User: The target is a DUF4365 domain-containing protein from Microbacteriaceae.

Target sequence: MTSSTRLPAAPQLDLSSEKGRYGVTYLDALVTASGYDMSETRPGADLLASDMTVTFPEGAVRIQVKTTSRYALAATNERLTYTAKQHWVDGWSVAMCPVYFVVVVVPDVSDWVEHAIDGTRMVDTAAFWSRVDPTSFSPQNMAVAALRSQRVDAAALLQWQQDLIDGYSA

Starting minibinder: SIILPIEEAIDFLSRFHEYVDAYQELGDGRVIIWFDEEVIAERLRRGDELDELFRAFLRRVRR

In silico complex, binder last:
Amino acid sequence: MTSSTRLPAAPQLDLSSEKGRYGVTYLDALVTASGYDMSETRPGADLLASDMTVTFPEGAVRIQVKTTSRYALAATNERLTYTAKQHWVDGWSVAMCPVYFVVVVVPDVSDWVEHAIDGTRMVDTAAFWSRVDPTSFSPQNMAVAALRSQRVDAAALLQWQQDLIDGYSA
Amino acid sequence: SIILPIEEAIDFLSRFHEYVDAYQELGDGRVIIWFDEEVIAERLRRGDELDELFRAFLRRVRR
């Protein structure tokens, strides 16, 4: 059995940090391929651990990103459910733009990238989303979930852009 | 992580959601729950009373 190892001279990153950065990289690739821009917002405190911005000509939307290898891509349950942090909800409640919760599903780190003769692939990776309704949270219900029926793809980005436009007319 | 019947998972989440990172229904009446290890470590360091109820629960479900 041939094991895949990282280059001996390069130190390995912490697995959870590496996983998070990979998920953001995957999303950046999708956003870039659609002709839009994505950036990480870094306030000086612990306000946003993985808060990102996707920029359209009309303005920007915010996304909260989770990257995981816990969920199987082949599973049929609709919701990829997390417990929202209170500071996420606080920030979402004052947002003046649409906010989305995004889950990037990845395999174990050794299986992320395949270098085939006909090209390099980000293997078995997909992202799912849902629009955040900040009014849905309470001390008794802090659940936030991305939906398998809502794949992050070109159509999703068009929908986010339309949501932003619609919000200007409301 | 732990796996609970859905009825027990509902009760667990209503009491201890602050310790939970994620959870998923398994389709057979069970729920898998993944803990937020950073929160657990912080709460144990502070010695909060809720930590004792949570720890008692974990002792009952450990193998």
């Amino acid at each position: 059995m041939t094991s895949s190892t990282r280059l001996p001279a390069a130190p390995q990153l912490d697995l959870s940090s590496e996983k998070g950065r990979y998920g953001v990289t995957y999303l950046d690739a999708l956003v870039t391929a659609s002709g839009y821009d994505m950036s990480e917002t870094r306030p000086g405190a612990d306000l946003l651990a993985s808060d990102m911005t996707v920029t359209f000509p009309e303005g920007a939307v915010r996304i909260q990103v989770k990257t995981t290898s816990r969920y199987a891509l082949a599973a049929t349950n609709e919701r990829l459910t997390y417990t929202a942090k209170q500071h996420w909800v606080d920030g979402w409640s004052v947002a003046m733009c649409p906010v989305y919760f995004v889950v990037v599903v990845v395999p174990d780190v050794s299986d992320w990238v395949e270098h085939a003769i006909d090209g390099t692939r980000m293997v078995d990776t997909a992202a799912f989303w849902s629009r955040v309704d900040p009014t849905s949270f309470s001390p008794q219900n802090m659940a936030v979930a991305a939906l398998r029926s809502q794949r992050v793809d070109a159509a999703a980005l068009l929908q986010w852009q339309q949501d932003l436009i619609d919000g200007y007319s409301a | 992580s732990i796996i609970l019947p859905i009825e027990e998972a509902i009760d667990f989440l209503s009491r201890f959601h602050e310790y939970v990172d994620a959870y998923q229904e398994l389709g057979d009446g069970r729920v898998i729950i993944w803990f937020d290890e950073e929160v657990i470590a912080e709460r144990l360091r502070r010695g909060d009373e809720l930590d004792e109820l949570f720890r008692a629960f974990l002792r009952r479900v450990r193998r």

All structures and binding outcomes here are computational predictions, and none has been measured.

On the binder's second strand, Asp21 forms salt bridges with target Lys66 and Arg70, rests against Tyr82 and pairs backbones with Thr83. Tyr23 pairs with and leans on Thr81, while Glu25 grazes Asn77. Would D21W, Y23L and E25D together be a gain or a loss for binding?

Model: A large predicted loss, with no reliable binding pose. Tryptophan puts a bulky, neutral ring beside two positive target residues, a plausible cause, though the mutations cannot be separated.

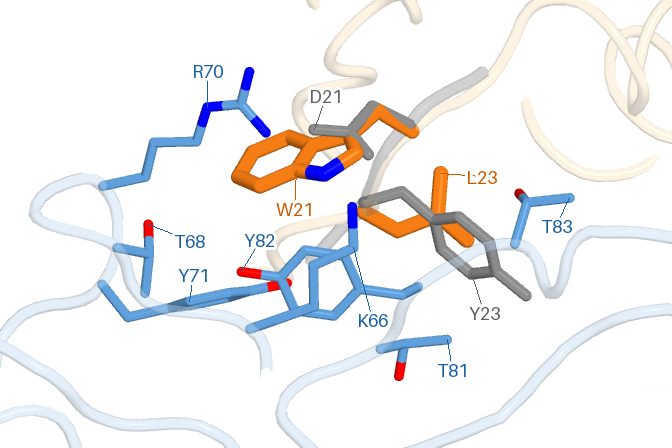
D21W and Y23L overlaid on the earlier pose near target Lys66, Arg70 and Thr81, with old side chains gray, new ones orange and target residues blue. In every panel, a dashed line is a polar contact in that particular model; the text follows the consensus of the predictions, so the two can differ.

User: Binder Ala22 touches target Tyr82, Gln24 lies against Tyr71 and hydrogen-bonds to Asn77, and loop residue Gly47 has no lasting contact. Is the A22Y, Q24A, G47D variant worse than the reference, our best design so far?

Model: Yes, it is predicted to be much worse, and its placement is uncertain. Tyrosine may crowd Tyr82, while alanine gives up glutamine's reach and hydrogen bonding.

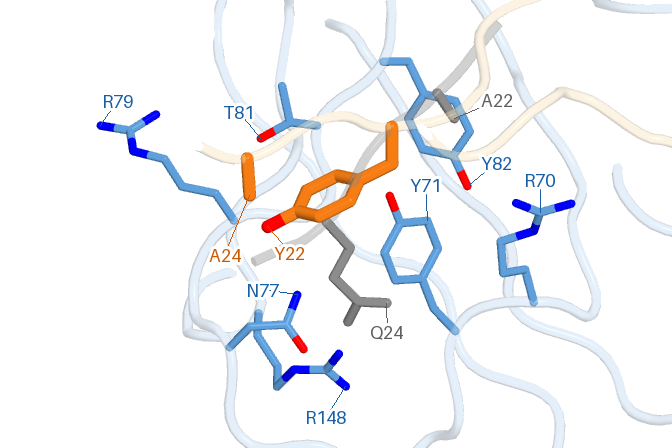
A22Y and Q24A near target Tyr71, Asn77 and Tyr82.

User: Next come A22G, E25D and W34F. Besides the contacts of Ala22 and Glu25, this involves Trp34, on the binder's third strand, which rests on target Arg70 and Tyr71. My colleague expects poorer binding. Do you agree?

Model: The prediction backs your colleague, by a wide margin. No convincing complex emerges. Glycine may loosen the strand, and phenylalanine offers Arg70 a smaller aromatic face.

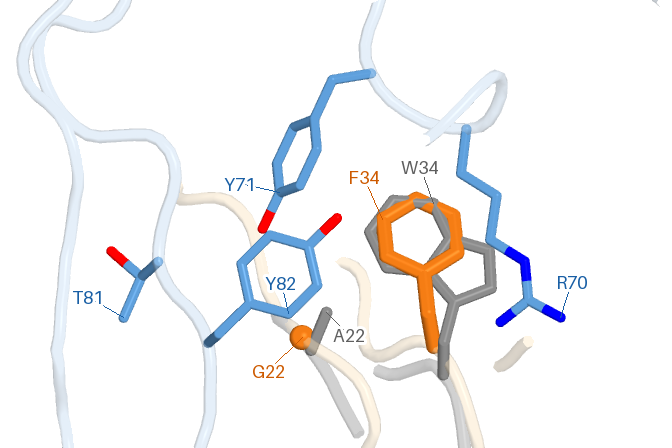
A22G and W34F near target Arg70, Tyr71 and Tyr82.

User: Report the expected outcome of D21N with F35D, which replace the salt-bridging aspartate and a third-strand residue that only brushes target Arg70.

Model: Likely severely impaired, without a dependable pose. Asparagine keeps aspartate's size but lacks its charge, and swapping a hydrophobic ring for an acid at 35 could unsettle the binder's fold.

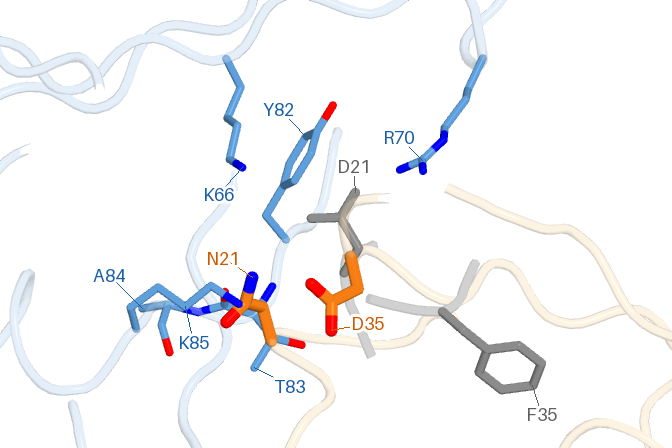
D21N and F35D overlaid on the earlier pose near target Lys66, Arg70 and Tyr82.

User: Could D21E with Q24Y cost the binder some grip? The old residues reach target Lys66 and Arg70, and Tyr71 and Asn77, respectively.

Model: No, the predicted grip tightens greatly, and this variant becomes the reference. Glu21 retains the Arg70 salt bridge, Tyr82 contact and Thr83 pairing, though not the Lys66 bridge. Tyr24 lies against Tyr71 and Asn77 without the old hydrogen bond. A broader ring and a longer acid may fit better, but their shares are unknown.

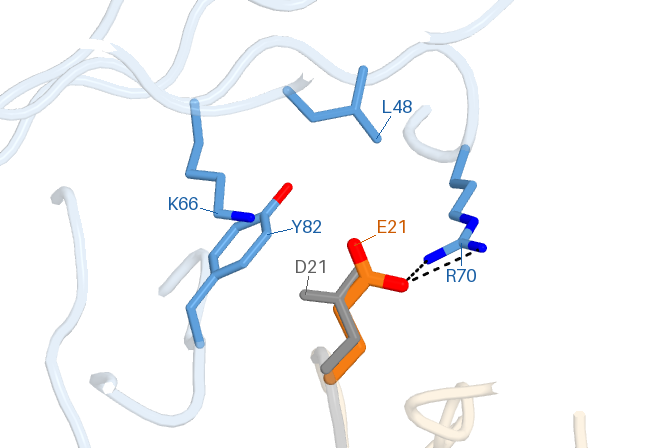
D21E near target Lys66, Arg70 and Tyr82.

User: Binder Glu21 now bridges to target Arg70, and both it and Ala22 touch Tyr82. Would E21Y with A22S be a gain or a loss?

Model: A large computed loss. Both still touch Tyr82, and Tyr21 keeps the Thr83 pairing and hydrogen-bonds to Lys66. That probably cannot replace the salt bridge, though serine's polarity may also hurt.

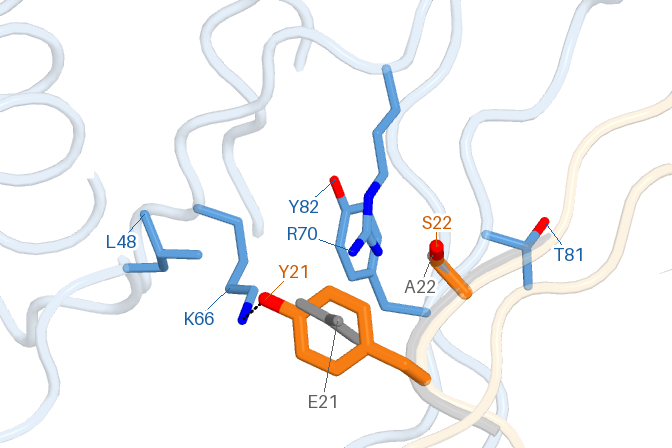
E21Y and A22S near target Lys66, Arg70 and Tyr82.

User: Is E21Y with V39R worse than the reference? It replaces the same glutamate and a second-helix valine that skims target Lys85.

Model: Yes, far worse in the prediction, with no trustworthy pose. The acid is gone again, and arginine could repel Lys85.

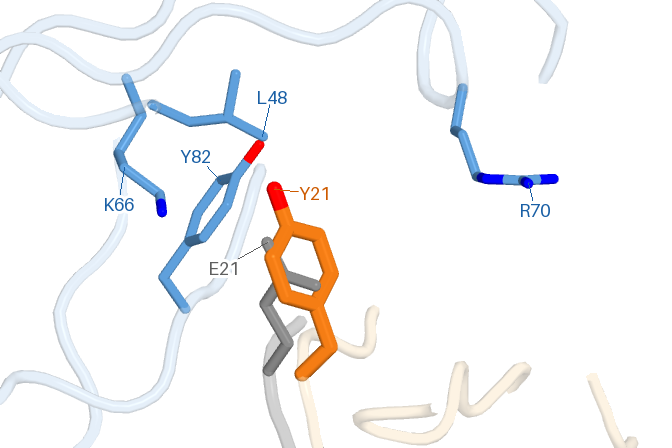
E21Y near target Lys66, Arg70 and Tyr82.

User: Binder Tyr23 pairs backbones with target Thr81 and leans on it. My colleague thinks Y23T weakens binding. Is that so?

Model: Yes, it is predicted to bind much more weakly. Thr23 keeps the pairing and adds a backbone hydrogen bond involving Tyr71, but no longer packs against Thr81. Threonine suits strands, so the missing ring is the likelier explanation.

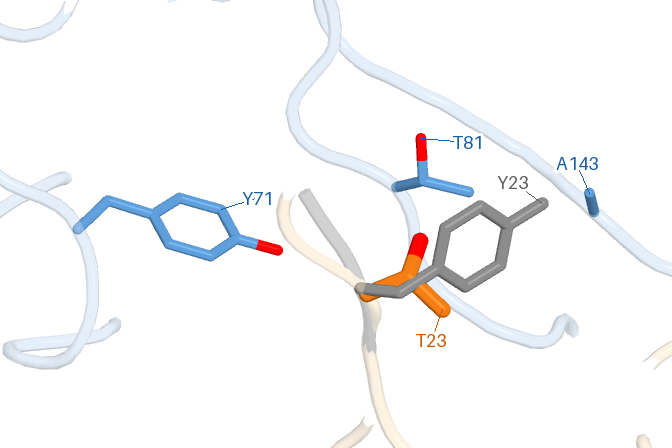
Y23T near target Tyr71, Thr81 and Ala143.

User: Report the expected outcome of Y24E, where the binder's ring covers target Tyr71 and Asn77.

Model: Likely greatly impaired. Glu24 touches both and even gains a salt bridge with target Arg148. This patch appears to value a broad aromatic surface above an added charge pair.

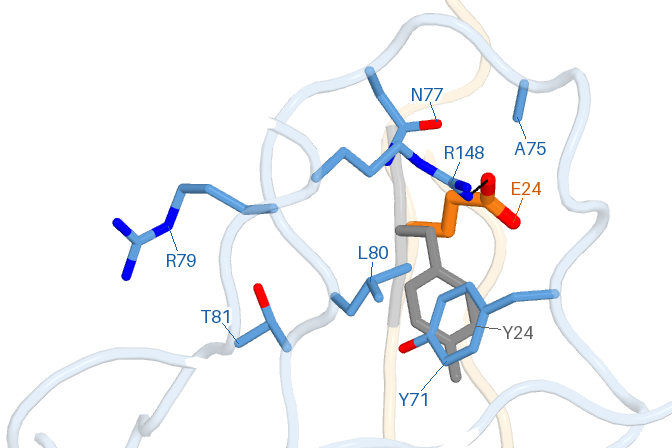
Y24E near target Tyr71, Asn77 and Arg148.

User: His17, in the binder's first helix, hydrogen-bonds through backbone atoms with target Thr83 and Pro139 and touches Gln140. Glu21 and Trp34 both meet Arg70. Could H17D, E21D and W34F loosen the grip?

Model: Yes, the modelled grip loosens sharply, and no clear pose remains. Aspartate at 21 is compatible with the starting pose, so shortening that acid is unlikely to be the whole story. Losing histidine or the larger ring may contribute.

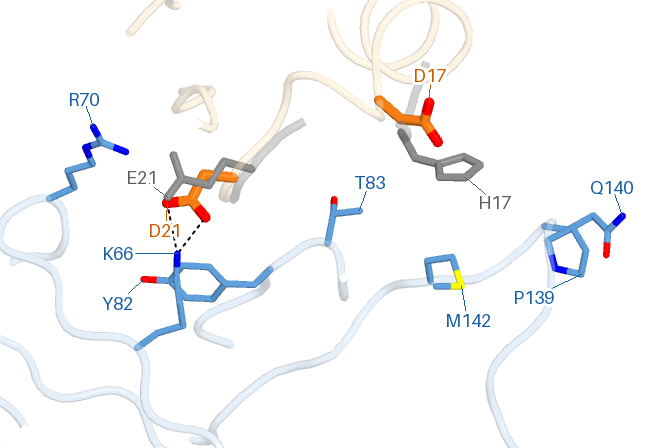
H17D and E21D near target Arg70, Thr83 and Pro139.

User: Would A22M, at the binder's alanine against target Tyr82, be a gain or a loss?

Model: A predicted gain, and it joins the reference. Met22 has the same partner, and its flexible, nonpolar chain probably covers the ring more fully. Tyrosine, glycine and serine may lack that mix of reach and adaptability, though each came with other mutations.

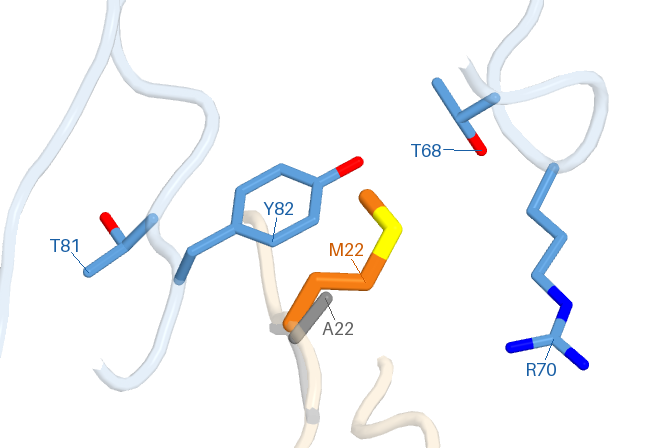
A22M near target Thr68, Arg70 and Tyr82.

User: Binder Glu49, in a loop, and Leu53, in the third helix, have no persistent target contact. Is E49D with L53N worse than the reference?

Model: No, it is predicted to be about equivalent. Neither replacement engages the target, and neither is kept.

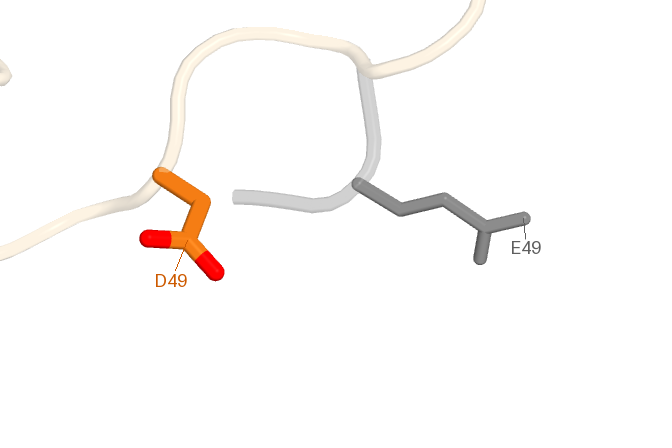
E49D, with the old binder overlaid on the new pose and no target residue close enough to draw.

User: Arg63, at the binder's end, has no stable target contact. My colleague expects R63M to bind more poorly. What is your view?

Model: Predicted binding is comparable, so the reference stands. Methionine stays off the target too, and the charge here seems dispensable.

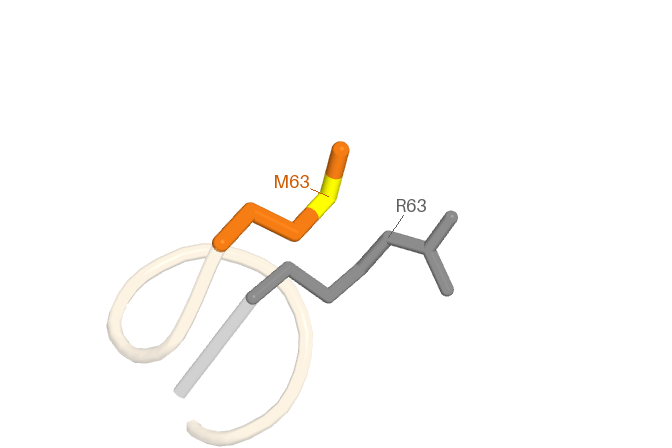
R63M, with no target residue close enough to draw.

User: Report the expected outcome of R60Y, at a third-helix position outside the interface.

Model: Likely comparable to the reference, which is retained. The new ring finds no target partner.

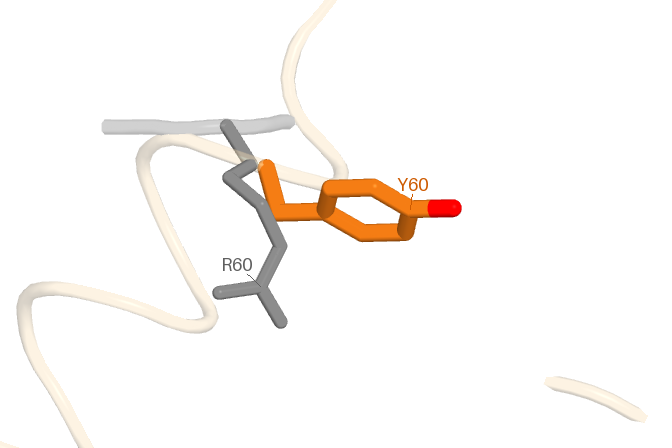
R60Y, with no target residue close enough to draw.

User: Could L53N alone, away from the interface, cost some grip?

Model: No, the computed grip stays about the same. Asparagine forms no lasting target contact, and Leu53 is kept.

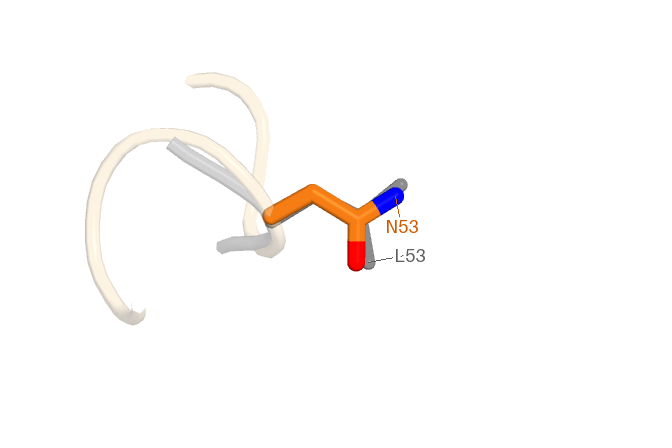
L53N, with no target residue close enough to draw.

User: Binder loop residue Leu50, like Arg60 and Arg63, makes no regular contact. Would L50D, R60Y and R63M together be a gain or a loss?

Model: A predicted gain, and all three are carried forward. None engages the target, so contacts do not explain it. R60Y and R63M each change little alone, suggesting L50D or the combination, perhaps through the fold or a more negative overall charge.

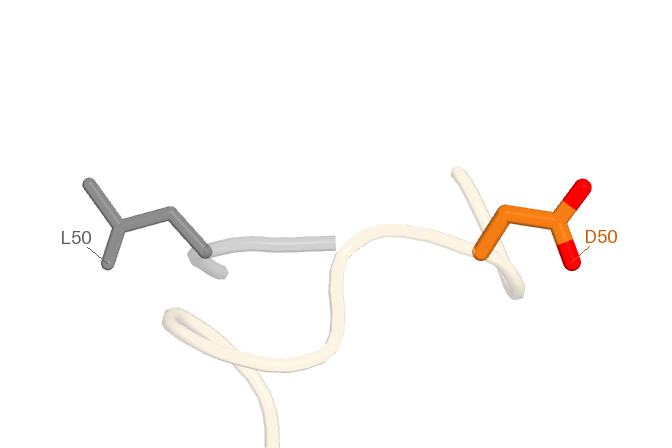
L50D, with the old binder overlaid on the new pose and no target residue close enough to draw.

User: Which design is best overall, and what does this target want?

Model: The best carries D21E, A22M, Q24Y, L50D, R60Y and R63M: SIILPIEEAIDFLSRFHEYVEMYYELGDGRVIIWFDEEVIAERLRRGDEDDELFRAFLRYVRM

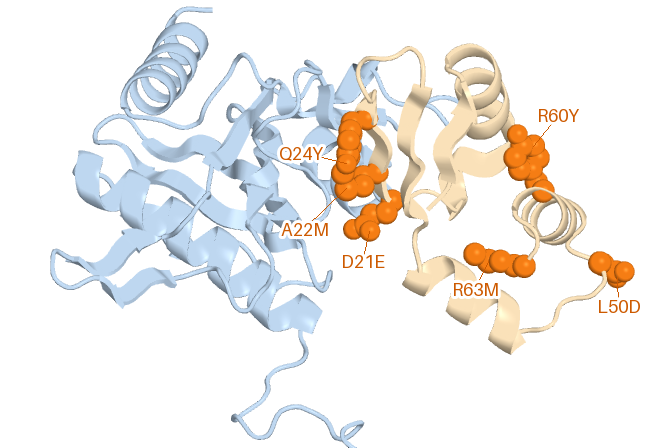
The final complex, with the target pale blue, the binder pale orange and side chains that differ from the start as orange spheres.

Its interface is confidently modelled, and it is predicted to bind far better than the start.

The predictions favor a binder strand whose residues 21 and 23 pair with the target's backbone at Thr83 and Thr81. Along it, they favor an acid at 21, where glutamate reaches both Lys66 and Arg70 in the final model, a flexible nonpolar chain at 22 against Tyr82, and aromatic rings at 23 against Thr81 and at 24 against Tyr71 and Asn77.

Around the strand, the final model has binder His17 hydrogen-bonding with Thr83 and Pro139, Val20 with Thr83, Trp34 resting on Arg70, and Asp36 and Glu37 forming salt bridges with Lys85 and Arg70. No variant tests these individually.

The predictions argue against trading the rings at 23 and 24 for smaller polar side chains, even when a new polar contact appears. With less certainty, since other mutations came along, they also disfavor a neutral residue at 21, glycine, serine or tyrosine at 22, and a smaller ring at 34.